Variants of a nanobody against an archaeal peptidylprolyl isomerase

The starting design was a nanobody modelled with all three CDR loops and part of its framework against the target, an archaeal peptidylprolyl isomerase. Structures and effects alike come from scored predictions, not measurements.

Target sequence: MPMRIPGRYAHARHILVGSKSEAQAILNEITNARKPLRMFKKMARDYSKCPTAEKKGDLGEFHERQMDPAFSRQVWAQELESCDCFIKTRFGFHLIWVHSRDD

Starting nanobody: QVQLVESGGALVQPGGSLRLSCAASGFISRYSVMSWYRQAPGKEREWVAAIIMQNDFTSYEDSVKGRFTISRDDARNTVYLQMNSLKPEDTAVYYCARLDHILASSYDYWGQGTQVTVSS

Computed backbone of the complex, before any changes:
């Protein structure tokens, strides 16, 4: 049975879109919604370009070194159970929802 | 387990066109991202373009947008880079690489590269 690799783990969701304007529009929908997580999941399912759209953006649990460095930095920096920004990677723009993480 | 072989590199004049191929042997998941990288002499390897195998979502480095097109042919297990309006600064060895999924931290398979030279 492989041992858990030392370091920090998180559970998060994300939405990938191709343009800043799409990311901003989705962010506005999430922040204005009465139930932001429900809206995040809907937006992920409907608009995300990542195959995880089929799981409403769910990435499952991941180690801090498994993911793109900019993505990981944001996961460990932003407020849990919230989405108030988006970040850019070479693939486009990501909105992130962090459910849990090690500190 | 996966082997990637690039071909199609050549010497071309500025303004010319070239199509690179990346033939894969072995399994490439629909969830994978296939990318082209390039490395000019004395410089670090830089990302050029990517395609998500499941849905053909593509992304490009800013300096190649509008000039380069990444595409694929599943029947041939091959990814292409169509390069138009070539410039001397596009001169580099071009590499094909596989990323397990879009957020993975590193590419796990690389080809040996194909030389593109843009010179008059």
């Amino acid at each position: 049975m492989p041992m858990r690799i030392p370091g920090r783990y998180a559970h998060a969701r994300h939405i990938l879109v191709g343009s800043k304007s799409e990311a901003q529009a989705i962010l506005n929908e999430i922040t204005n919604a009465r139930k932001p997580l429900r809206m995040f999941k809907k937006m992920a399912r409907d608009y995300s370009k990542c195959p995880t759209a089929e799981k409403k953006g769910d990435l499952g649990e991941f180690h801090e070194r498994q993911m793109d460095p900019a993505f990981s930095r944001q996961v460990w920096a932003q407020e849990l159970e919230s989405c108030d920004c988006f970040i850019k990677t070479r693939f486009g723009f990501h909105l992130i929802w962090v459910h849990s993480r090690d500190d | 387990q996966v082997q990637l072989v690039e071909s199609g590199g050549a010497l071309v004049q500025p303004g010319g066109s070239l199509r690179l191929s990346c033939a894969a042997s072995g399994f490439i998941s629909r969830y994978s991202v296939m990318s082209w990288y390039r490395q000019a002499p004395g410089k670090e390897r830089e990302w050029v373009a990517a395609i998500i195998m499941q849905n053909d979502f593509t992304s490009y480095e800013d300096s190649v947008k509008g000039r380069f097109t990444i595409s694929r042919d599943d029947a041939r297990n091959t990814v292409y880079l169509q390069m138009n309006s070539l410039k001397p600064e596009d001169t580099a060895v071009y590499y094909c690489a596989r990323l397990d999924h879009i957020l993975a931290s590193s590419y796990d398979y690389w080809g040996q590269g194909t030389q593109v030279t843009v010179s008059s």

Residues are numbered sequentially along each chain. In CDR3, Ile102 and Leu103 reached into a largely hydrophobic patch formed by target His14, Leu16, Cys50, Leu59, Met67, Phe71 and Phe91, while Ser105 hydrogen-bonded to the backbone of target Arg65 and Gln66. Nanobody Tyr31, Ile52 and Gln54 gathered around target Pro51, and nanobody Val33, Ala50 and Leu99 around target Phe91. Framework Tyr37 and Trp47 met target Arg90.

The first mutation, Phe57 to Tyr in CDR2, was predicted to be helpful and was kept. The ring still lay against target Leu16, Gly18 and Lys49, and the residue gained a hydrogen bond to the backbone of target Phe91. The hydroxyl probably added a polar anchor at no cost in packing.

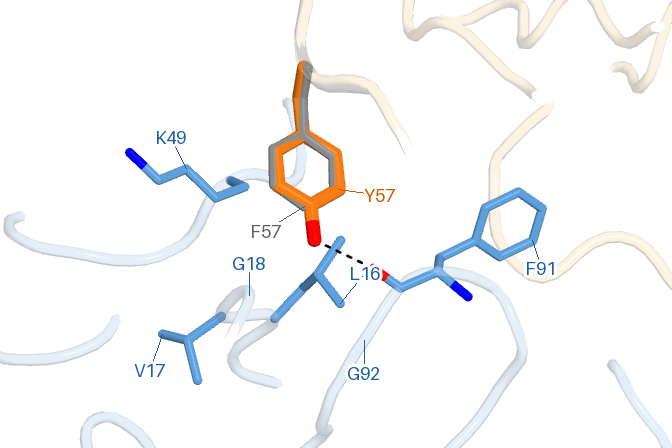
Phe57 to Tyr, with the old side chain gray, the new one orange, and target residues including Leu16, Lys49 and Phe91 blue. The close-ups each come from a single predicted structure, whose polar contacts are dashed; the text counts only contacts that most of the models share.

Tyr107 to Gly, in CDR3, had a strongly negative predicted effect compared with the best design so far. The nanobody could no longer be placed reliably. Tyr107 had only grazed target Phe91, so that contact explains little; glycine may have made the loop too flexible.

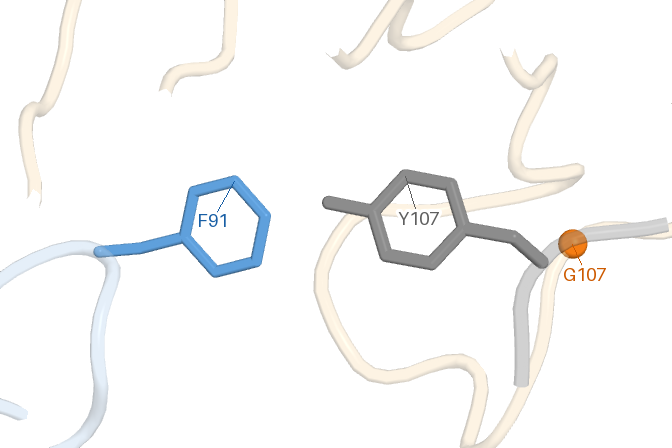
Tyr107 to Gly beside target Phe91.

Arg30 to Tyr in CDR1, together with Leu103 to Ile in CDR3, was predicted to be very harmful and left the pose uncertain. Arg30 had formed a salt bridge with target Glu54, which tyrosine cannot do. Leu103 had fitted against target His14, Leu59 and Phe71, where a beta-branched side chain may sit poorly. Either mutation could be responsible.

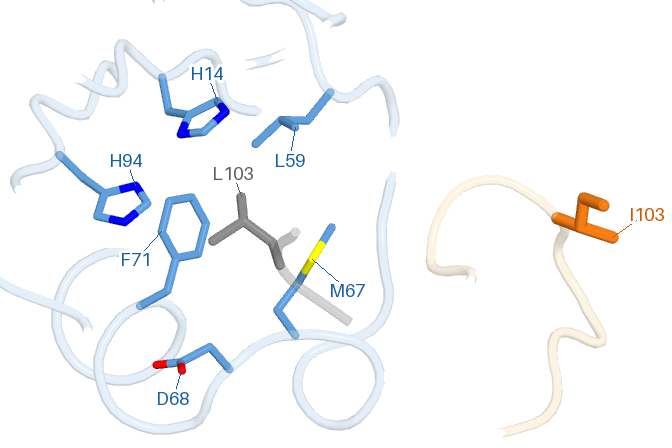
Leu103 to Ile, laid onto the earlier pose, among target His14, Leu59 and Phe71.

A design combining Ser59 to Trp in CDR2 with Leu103 to Trp was far inferior by the score, and no dependable complex emerged. The small serine had bonded to the backbone of target Arg90 and touched target Phe91. An indole may be too bulky there, in the leucine's pocket, or in both places.

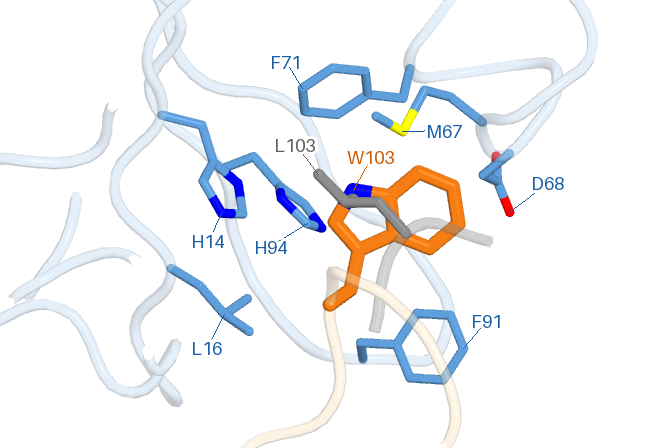
Leu103 to Trp among target His14, Met67, Phe71 and His94.

Val33 to Leu, in CDR1, was predicted to be severely damaging. Valine had rested on target Phe91, and with leucine the nanobody's position became uncertain. Such sensitivity to one more carbon and a shifted branch suggests a tight fit around that ring.

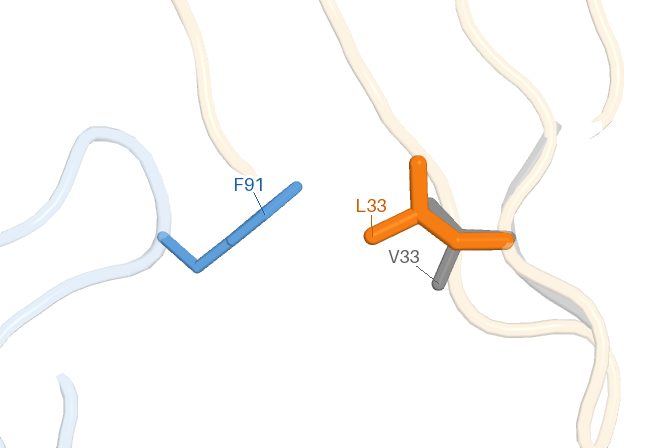
Val33 to Leu, superimposed on the earlier pose, beside target Phe91.

For Tyr57 to Leu in CDR2, the predicted effect was strongly negative, with no convincing placement. Leucine lacks the hydroxyl to bond with the backbone of target Phe91, and probably covers target Leu16, Gly18 and Lys49 less well than a flat ring.

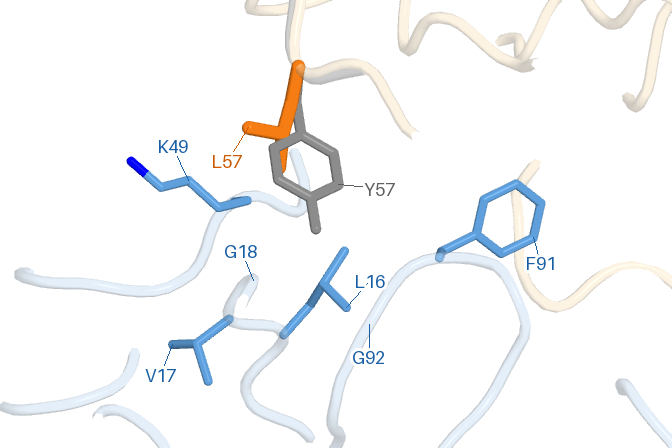
Tyr57 to Leu, laid onto the earlier pose, near target Leu16, Gly18, Lys49 and Phe91.

Pairing His101 to Ser with Ser105 to Arg in CDR3 was predicted to be very harmful. The arginine residue added backbone hydrogen bonds with target Glu64 and Met67 and reached target Pro69. However, Ser101 gave up the histidine's contact with target Met67, and nanobody Ser59 lost its packing against target Phe91. The losses may have outweighed the gains, though this design cannot separate the two mutations.

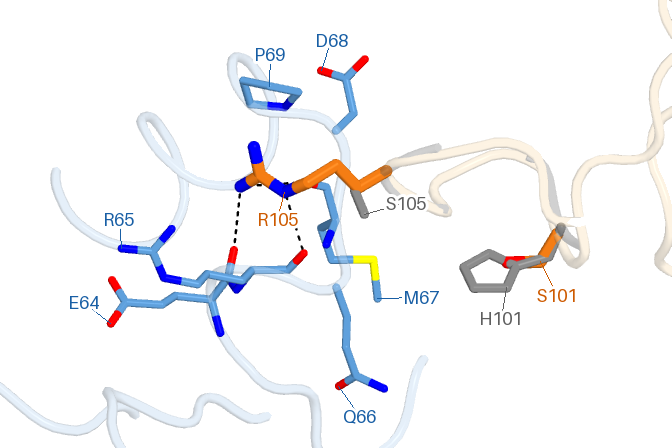
His101 to Ser and Ser105 to Arg along target Glu64 through Pro69.

Tyr31 to Asp, in CDR1, was predicted to be advantageous and was carried forward. The tyrosine had leaned on target Pro51, whereas aspartate only brushed it. The contacts do not explain the gain, but the large ring appeared dispensable.

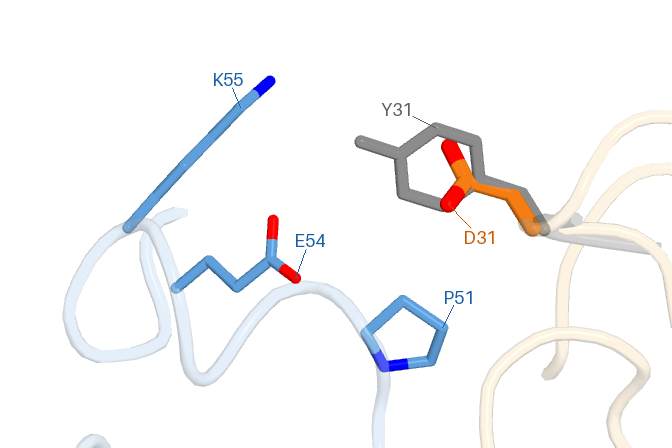
Tyr31 to Asp near target Pro51, Glu54 and Lys55.

Val33 to Tyr in CDR1 with Ala104 to Thr in CDR3 scored far below the best design so far, and its pose was unreliable. Tyrosine could have crowded target Phe91, consistent with the earlier leucine result. Ala104 had lightly touched target Gln66 and Asp68, so a branched threonine may also have interfered.

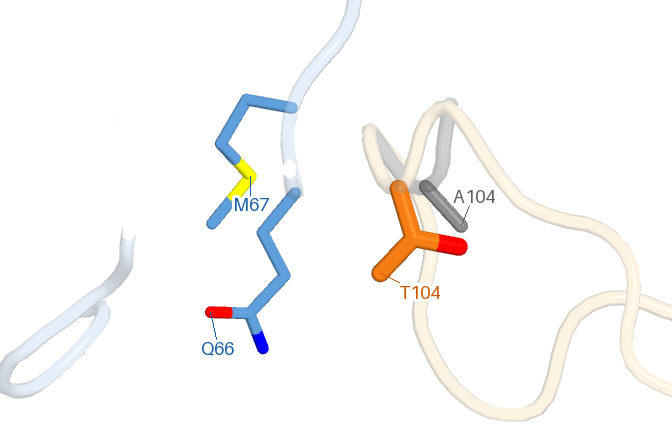
Ala104 to Thr beside target Gln66 and Met67.

Ile102 to Tyr, in CDR3, was predicted to be highly damaging and gave no well-defined complex. Isoleucine had nestled among target Leu16, Cys50 and Phe91, a nonpolar space that may be too small for a long, polar-tipped ring.

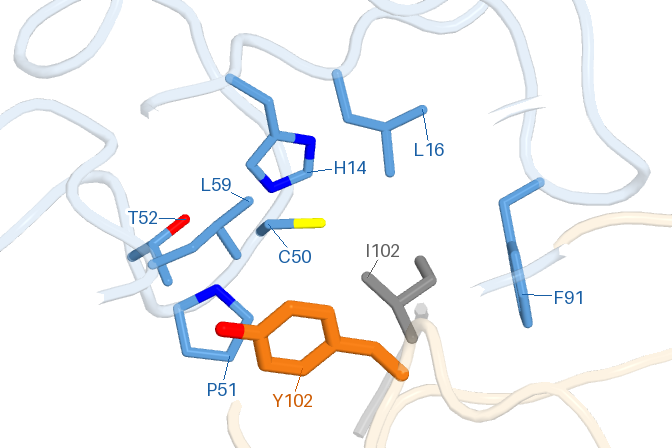
Ile102 to Tyr among target Leu16, Cys50 and Phe91.

Tyr57 to Leu was tried again, now with Asp31 in the nanobody, and was far inferior by the score. This time the contacts could be read, and leucine held only target Lys49. Nanobody Ser59 also came away from target Phe91, and nanobody Ile102 from target Leu16 and Cys50, suggesting that the tyrosine helped seat other parts of the interface.

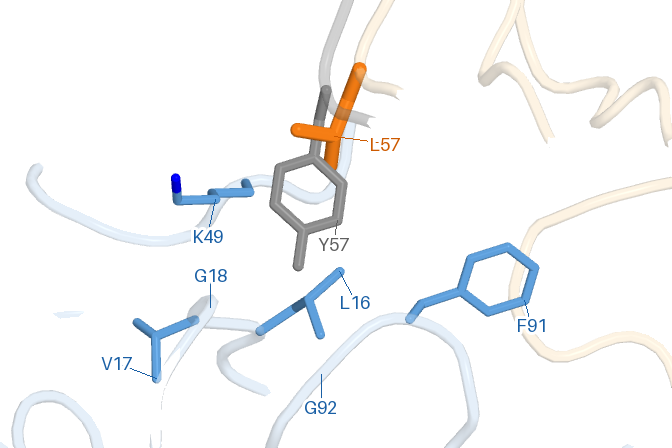
Tyr57 to Leu near target Leu16, Gly18, Lys49 and Phe91.

Ile102 to Pro had a positive predicted effect and joined the best design so far. Proline kept target Cys50 and exchanged target Leu16 and Phe91 for Pro51. Nanobody Asp31 also settled against that target proline, while nanobody Tyr57 lost target Leu16. A compact ring that restricts the backbone may have held CDR3 in a suitable shape.

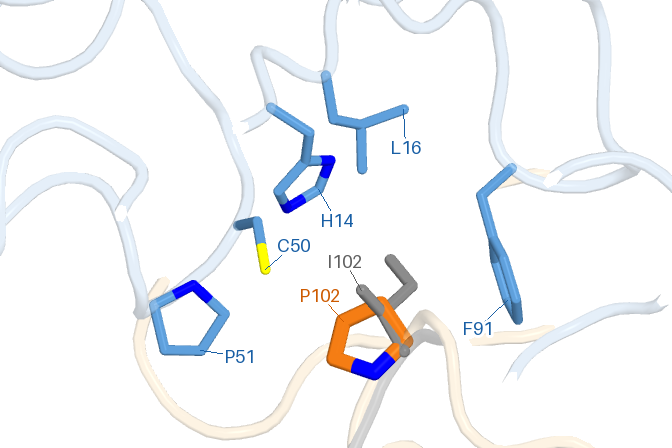
Ile102 to Pro among target Leu16, Cys50, Pro51 and Phe91.

Asp31 to Ile in CDR1 plus Leu103 to Arg in CDR3 was predicted to be very harmful, leaving no trustworthy pose. Asp31 had contacted target Pro51, and Leu103 had lain among target His14, Leu59, Phe71 and His94. Putting a charge in that pocket is a plausible cause, although the isoleucine cannot be excluded.

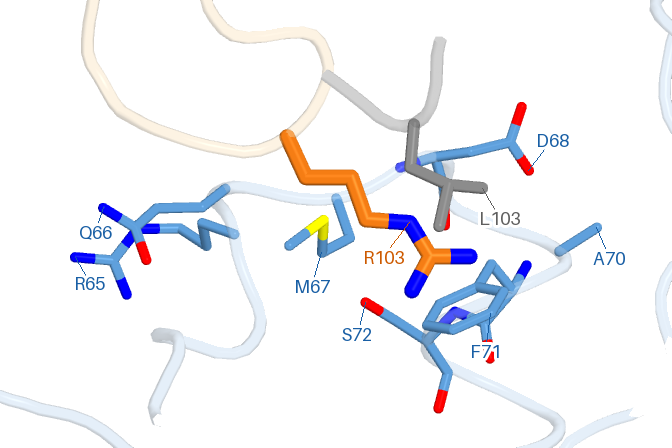
Leu103 to Arg, superimposed on the earlier pose, near target Met67, Asp68 and Phe71.

With Tyr57 to Gln in CDR2, the predicted effect was strongly negative. Glutamine kept none of the tyrosine's contacts with target Gly18, Lys49 and Phe91, and the nanobody shifted. Its Ile52 and Pro102 left target Pro51, and its Ser59 left target Phe91. A flexible polar group apparently could not replace the ring.

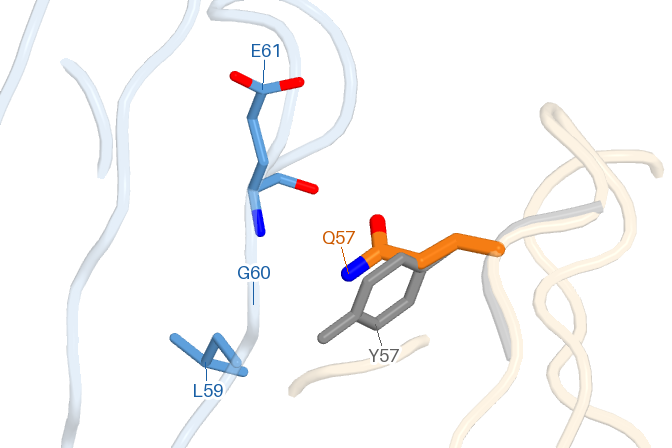
Tyr57 to Gln, with the old nanobody laid onto the new pose, near target Leu59, Gly60 and Glu61.

Met53 to Ile in CDR2 and Asp100 to Ala in CDR3 were together predicted to be helpful, and both were retained. Neither position consistently touched the target before or after. Nanobody Ser59 lost its bond to target Arg90, and nanobody Leu103 its contact with target His94, so the contacts offer no explanation. An effect on loop shape is possible.

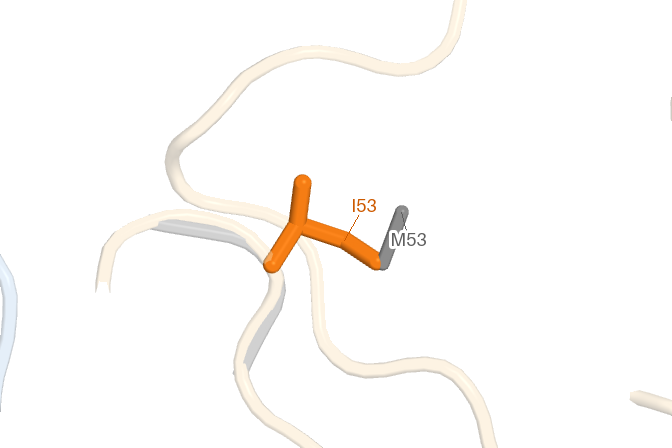
Met53 to Ile, with no target residue close enough to draw.

Asp31 to His in CDR1 with Ala104 to His in CDR3 was predicted to be severely damaging, and the placement became doubtful. Asp31 had sat against target Pro51, while Ala104 had skimmed target Gln66, Met67 and Asp68. Since position 31 once accommodated tyrosine, crowding at 104 seems likelier, but neither mutation was tested alone.

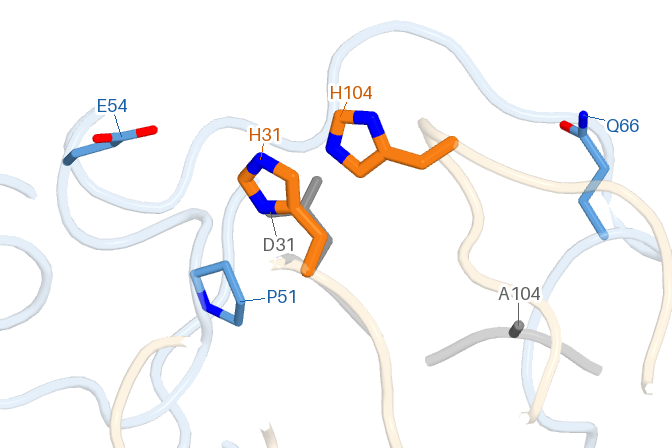
Asp31 to His and Ala104 to His, laid onto the earlier pose, near target Pro51, Glu54 and Gln66.

Ile52 to Phe in CDR2 with Ser105 to Arg in CDR3 was superior by the score, and both were kept. Where isoleucine had touched target Pro51, phenylalanine spanned target Leu16, Lys49, Cys50 and Phe91, perhaps filling room left by the proline at nanobody position 102. Arg105 retained the backbone pairing with target Gln66, lost the bond to target Arg65 and reached target Pro69. Nanobody Ser59 regained its bond to target Arg90. The credit cannot be divided, but the result hints that His101 to Ser caused the trouble in the earlier Arg105 design.

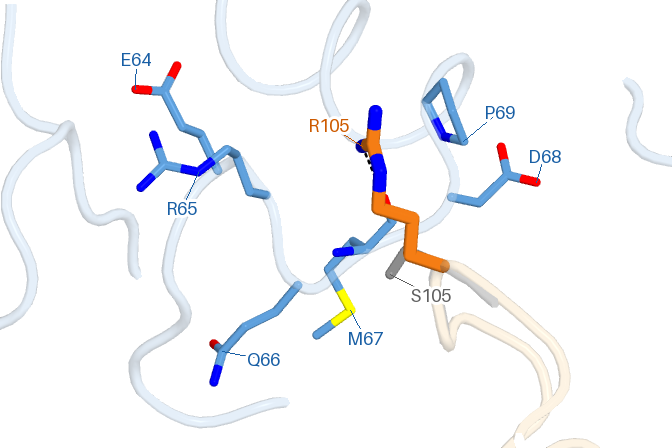
Ser105 to Arg along target Glu64 through Pro69.

That design was the best overall, far superior to the start by the score and with a confidently predicted interface. It carried Tyr31 to Asp, Ile52 to Phe, Met53 to Ile, Phe57 to Tyr, Asp100 to Ala, Ile102 to Pro and Ser105 to Arg.

Final nanobody: QVQLVESGGALVQPGGSLRLSCAASGFISRDSVMSWYRQAPGKEREWVAAIFIQNDYTSYEDSVKGRFTISRDDARNTVYLQMNSLKPEDTAVYYCARLAHPLARSYDYWGQGTQVTVSS

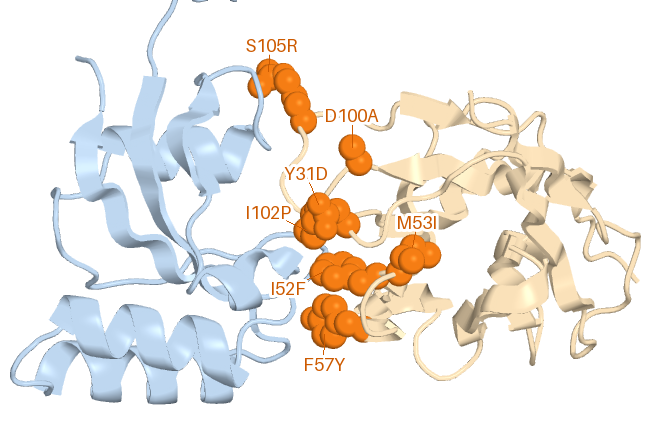
The final complex, with the target pale blue, the nanobody pale orange, and side chains that differ from the start as orange spheres.

Against this target, the predictions favor closely fitted hydrophobic contacts edged with backbone hydrogen bonds. In CDR2 they favor tyrosine at 57, whose ring covers target Gly18 and Lys49 while its hydroxyl can reach the backbone of target Phe91. A small valine at nanobody position 33 suits the Phe91 ring. In CDR3 they favor proline at 102, leucine at 103 against target His14, Leu59 and Phe71, and probably histidine at 101 on target Met67. Nanobody Phe52 and Arg105 are favored as a pair, as are Ile53 and Ala100, and aspartate is preferred to tyrosine at 31.

On the nanobody, the predictions argue against larger residues at 33, leucine or glutamine at 57, tyrosine at 102 and glycine at 107. Replacing Arg30 or Leu103, or enlarging Ser59 or Ala104, also looks risky, although that evidence comes only from paired mutations.